Researcher: A tryptophan on the second helix of this 80-residue minibinder sits among aromatic side chains of its target, a bacterial DUF985 domain-containing protein.

The target sequence is: MDTKEDIIKKLGLLPLPGEGGYYRETYRSGATVDAKSVGIDAEGRRSVGTAIFYLVGPDEFSALHRLKTDELFHFYAGDPVEMLQISEDGTVKKVLLGPDVLSGHEPQVLVQAGVWQGTRLQGRGSWALLGTTMAPGFEFSDFELGARKALTARYPKLTADIERFTRSE

The binder starts as: SRARLERLKAKMREYYAEYKAVADTITDPAELADVEDQDKQWWRIFIKIYLQMKIEPGETEGLEEDKAELLALLDELFAQ

This is the structural model for those sequences.
Amino acid sequence: MDTKEDIIKKLGLLPLPGEGGYYRETYRSGATVDAKSVGIDAEGRRSVGTAIFYLVGPDEFSALHRLKTDELFHFYAGDPVEMLQISEDGTVKKVLLGPDVLSGHEPQVLVQAGVWQGTRLQGRGSWALLGTTMAPGFEFSDFELGARKALTARYPKLTADIERFTRSE
Amino acid sequence: SRARLERLKAKMREYYAEYKAVADTITDPAELADVEDQDKQWWRIFIKIYLQMKIEPGETEGLEEDKAELLALLDELFAQ
């Protein structure tokens, strides 16, 4: 029960408004690159790489969002996590993040730039501790949260999946 | 509606209390400043998106006032 709270305290994890869950940035490279010089459709510079912890509990989920750079998820501990990926053309990929590689879990998963992504605990899990690394690193200007109405209008055949990974309120 | 705005304000205060419990454990002033800046940026993003998701098409009356109230609360929470 209180293992989630102990992890939050131990790792200094902060609540993440809007998206959900708990996070802490643990690494940000001092080296930077110009975004356009590496093919990112954005202004300004980006760190070469960043890393965070991300913790999700049973009362939260990471709502569908997309970024302008690649994000690599790492499973560290806890219960398995469902991930939904929706490409621009509506192609769906469903992944189960977890530690049991021989049973079809994936402990490391790539989300390519521009892909809508969401994560939530599988079933009745208690918590999961993930890490994510981004290269180039995270910038707030690259983050776009998915609106349920807009996503279901664009991908009407995916309405049930989108509703599981978005908030109406 | 005014009721929804007040509920969001209450949620902001709850999230801030949880944030504060963690922030109080950070002893490095530079680290604390970075954490505070990131949290405020996340809140500004959430406020913008949340208000946009609540608005019917063409309905803009009161939006800037609601946004100002939420941003003022954010500043108040992170002030002394």

How are its variants judged?

Modeller: Structures and outcomes alike come from computation, not measurement. Each variant is compared with the parent sequence, meaning the best design so far.

Researcher: What does I45Y do in the binder's helix 2?

Modeller: Computed binding is about the same, so I45 stays. Both side chains lie against target F140 and F143. Tyrosine adds a hydrogen bond to the F143 backbone, but alongside gains and losses elsewhere, this brings no net advantage.

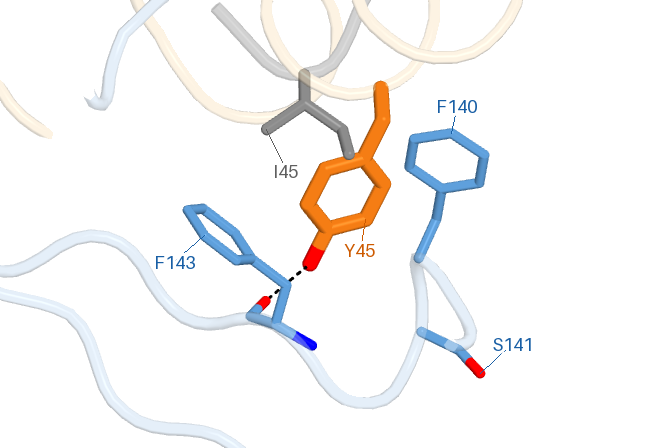
I45Y is shown near F140, S141 and F143, with the old side chain gray, the new one orange and target residues blue. Each close-up shows one of several predicted models, with close polar atoms joined by dashes; the text follows the consensus of the predictions, so the two can differ.

Researcher: And P57D, further along that helix?

Modeller: It is predicted to improve binding and enters the parent sequence. Proline has no lasting target contact, whereas aspartate forms a salt bridge with target K149, which also gains a hydrogen bond to the backbone of binder E56. Pairing that lysine with an opposite charge probably explains the gain.

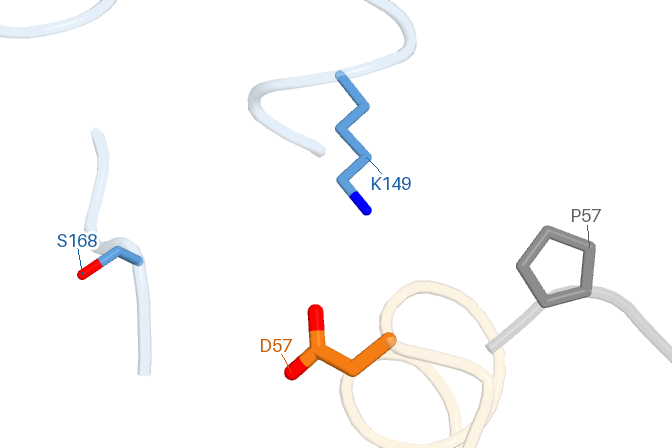
P57D is shown near target K149 and S168, with the old binder laid onto the new pose.

Researcher: What about E18F in helix 1?

Modeller: The substitution is computed to be neutral, and E18 remains. Phenylalanine keeps the contacts with target P15 and Y22 and reaches I8, but cannot make glutamate's hydrogen bond to Y22. The added packing may offset that loss.

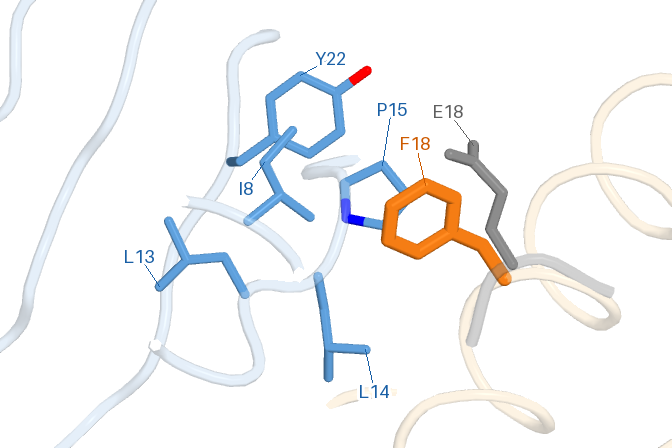
E18F is shown with target I8, P15 and Y22.

Researcher: How does Y15A fare in the same helix?

Modeller: Predicted binding hardly moves, so Y15 is kept. Tyrosine lies along target P15, L16 and P17, while alanine only grazes P15. The ring seems to contribute less than its contacts suggest.

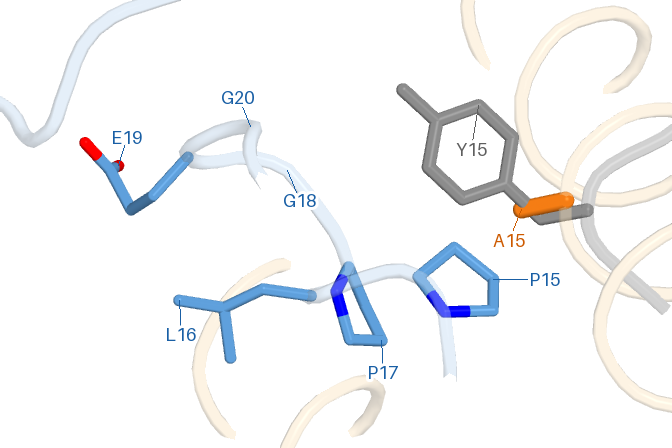
Y15A is shown beside the target stretch from P15 to G20.

Researcher: What happens with Q41F in helix 2?

Modeller: Computed binding goes down, and Q41 stays. Glutamine rests against target F140, and phenylalanine also reaches F138, but binder Q38 loses its hydrogen bond to target E25 and its contact with F140. I45Y shows those same losses without a penalty, so the contacts leave this result unexplained.

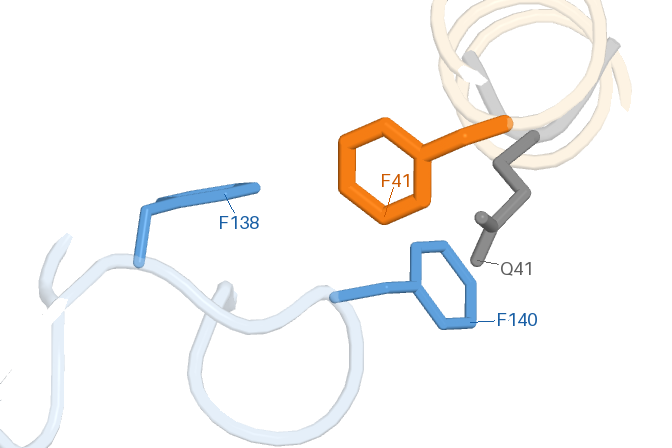
Q41F is shown with target F138 and F140.

Researcher: And V22F in helix 1?

Modeller: This variant is expected to be a much weaker binder and is dropped. Both residues meet target G12 and L14, but binder Y19 loses target P15, and binder Q38 loses target E25. The ring may be too bulky for a spot that suits valine, shifting the helices against the target.

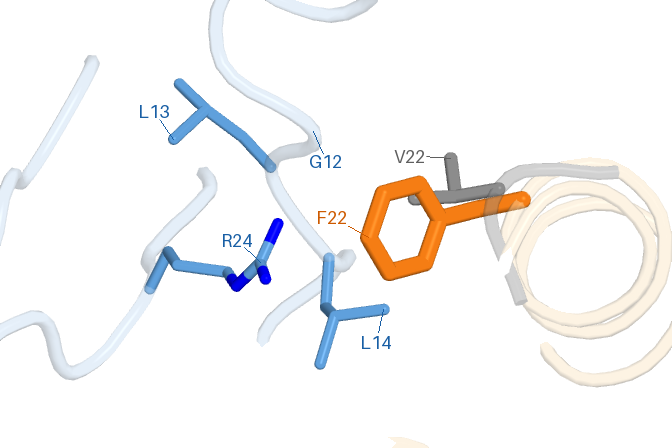
V22F is shown with target G12, L13, L14 and R24.

Researcher: What does V35I do in helix 2?

Modeller: It leaves computed binding essentially unchanged, so V35 remains. Either branched side chain contacts target L14, and the extra carbon finds no new partner.

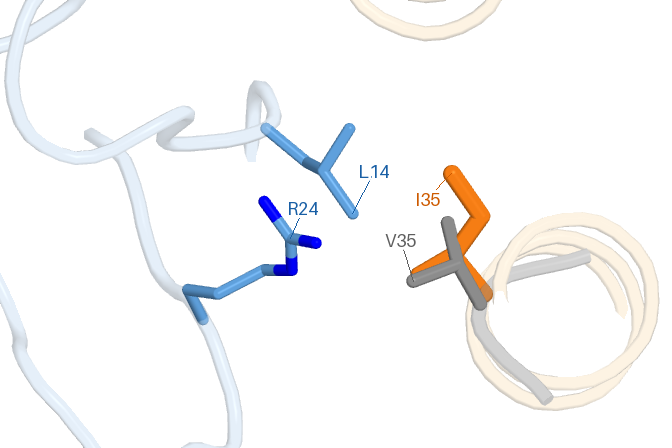
V35I is shown near target L14 and R24.

Researcher: How about Y19Q in helix 1?

Modeller: It is predicted to impair binding, so Y19 stays. Glutamine keeps target L14 but loses P15, and the distant hydrogen bond between binder E56 and target K149 disappears. An aromatic ring may cover this nonpolar patch better than an amide, though losing the P15 contact carries no net cost in the E18F variant.

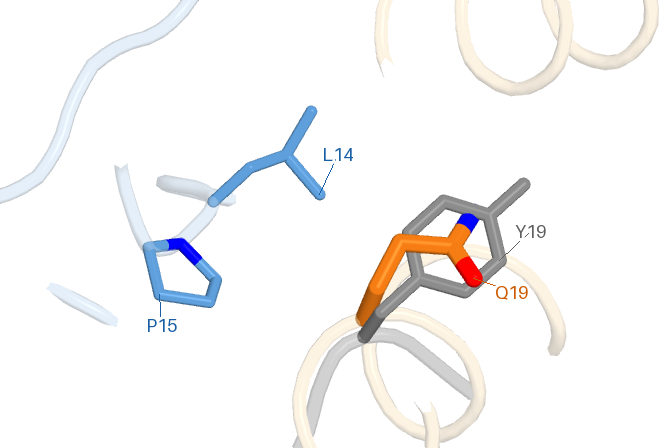
Y19Q is shown with target L14 and P15.

Researcher: And A30D, early in helix 2?

Modeller: No real change in binding is predicted, and A30 is retained. Neither residue engages the target consistently, so the added charge has no evident partner there.

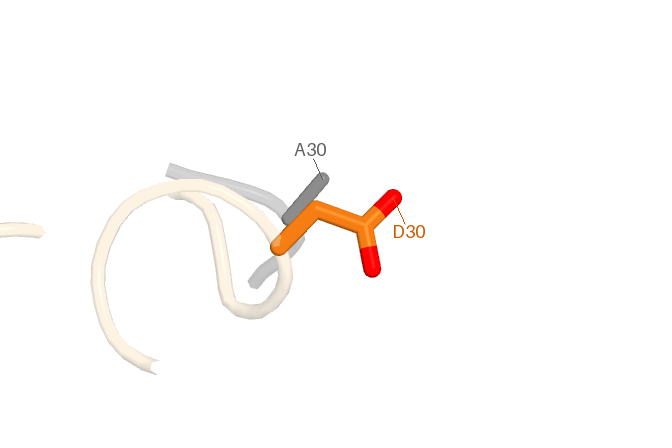
A30D is shown, with no target residue close enough to draw.

Researcher: What does W42V do to the tryptophan among the target's aromatics?

Modeller: The substitution is computed to be unfavorable, so W42 stays. Tryptophan spans target L16, P17, Y23, F138, F140 and F143. Valine no longer reaches F138 or F143, and although binder I49 picks up F143, a small side chain probably leaves this hydrophobic site underfilled.

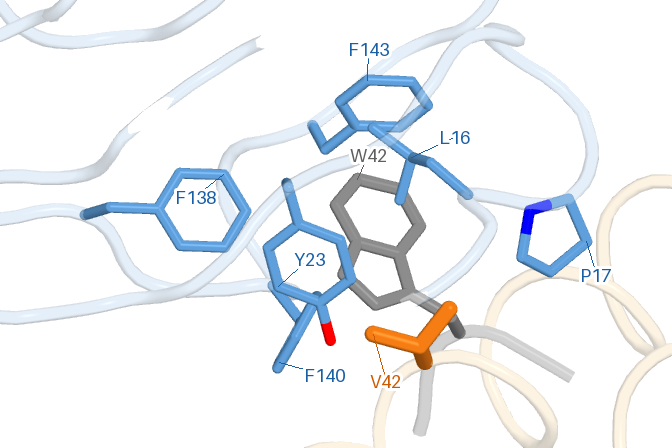
W42V is shown among target L16, P17, Y23, F138, F140 and F143.

Researcher: What about D39N, one helical turn earlier?

Modeller: Computed binding holds level, leaving the parent sequence as it is. Aspartate only brushes target P15, P17 and Y23, and asparagine only P15. Removing the charge from this short polar side chain appears to matter little.

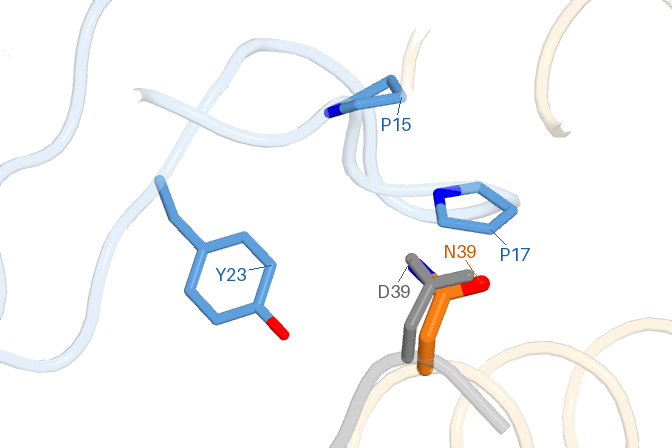
D39N is shown near target P15, P17 and Y23.

Researcher: And W43F, also in helix 2?

Modeller: This variant is expected to be a stronger binder and becomes the parent sequence. Tryptophan leans on target P17, while phenylalanine makes no persistent contact in this model. Elsewhere, binder W42 gains a hydrogen bond to target Y23, and binder R7 a salt bridge with target E169. The smaller ring may let its neighbors settle, but each gain also appears in neutral variants, so the cause is uncertain.

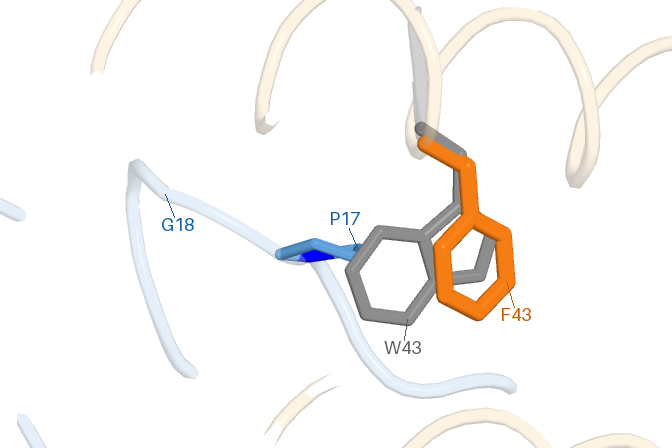
W43F is shown beside target P17 and G18.

Researcher: How does E31W fare, near the start of that helix?

Modeller: Computed binding goes down sharply, and E31 is kept. Glutamate forms a salt bridge with target R24, whereas tryptophan merely rests against it. Packing apparently cannot replace the charge pairing here.

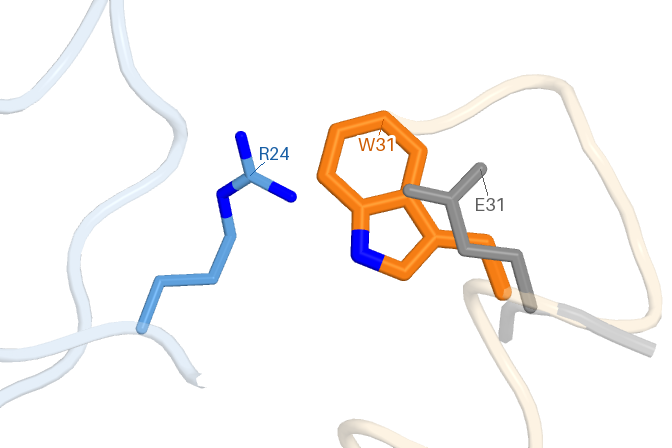
E31W is shown with target R24.

Researcher: Back at binder position 39, what does D39M do?

Modeller: Computed binding goes up, and M39 joins the parent sequence. Where aspartate skims the surface, methionine packs against target L14, P15 and P17. Binder Q38 also switches its hydrogen bond from target E25 to Y23. Since asparagine makes no difference in the earlier parent sequence, the benefit likely comes from nonpolar reach more than from charge removal.

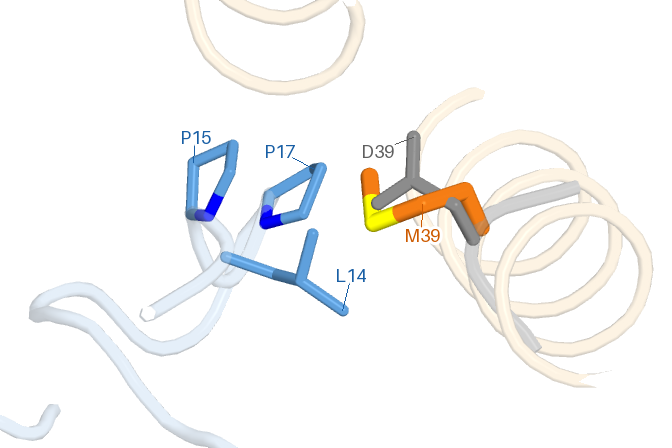
D39M is shown with target L14, P15 and P17.

Researcher: What about R4H, early in helix 1?

Modeller: The variant is expected to bind about as well, so R4 stays. Arginine makes only glancing contact with target S168 and E169. Histidine settles against E169, but this contact at the target's chain end seems to add little.

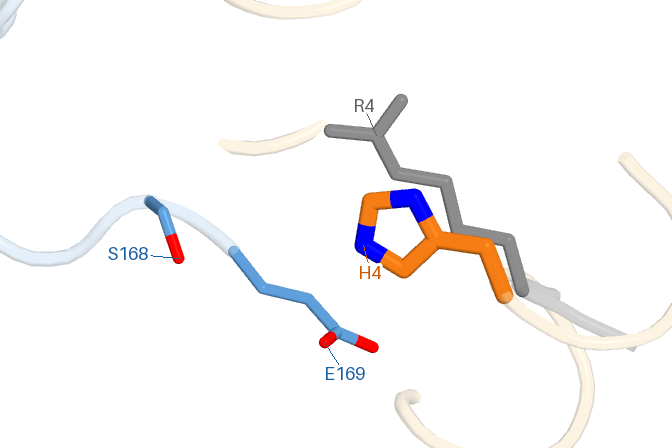
R4H is shown near target S168 and E169.

Researcher: And F46Y in helix 2?

Modeller: Predicted binding is much the same, and F46 remains. Both rings cover target P17 and G18, and the hydroxyl adds no hydrogen bond to the target.

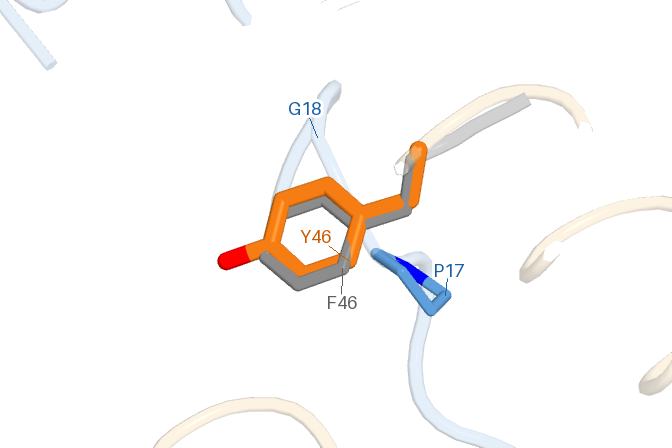
F46Y is shown with target P17 and G18.

Researcher: Which design is best overall?

Modeller: The one carrying P57D, W43F and D39M, which is expected to be a much stronger binder than the start and has a confidently predicted interface.

Its sequence is: SRARLERLKAKMREYYAEYKAVADTITDPAELADVEDQMKQWFRIFIKIYLQMKIEDGETEGLEEDKAELLALLDELFAQ

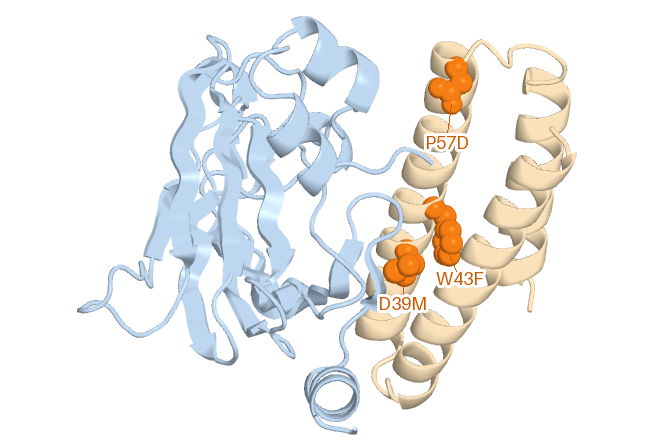
The whole final complex is shown with the target pale blue, the binder pale orange and the side chains that differ from the start as orange spheres.

Researcher: What does this target want from a binder?

Modeller: The predictions favor a well-fitted hydrophobic center flanked by acidic residues. In the center, they favor a large aromatic at binder position 42, reaching target F138 and F143, and a long nonpolar side chain at binder position 39, over target L14, P15 and P17. Nearby on the binder, they prefer phenylalanine to tryptophan at 43, tyrosine to glutamine at 19, and a compact valine at 22. On the flanks, binder E31 and D57 pair with target R24 and K149.

The largest predicted penalties come from a bulky ring at binder position 22 or in place of E31. Shrinking W42 to valine or putting phenylalanine at 41 is also disfavored. Binder positions 4, 15, 18, 30, 35, 45 and 46 tolerate the substitutions considered, and an extra contact alone does not guarantee stronger computed binding.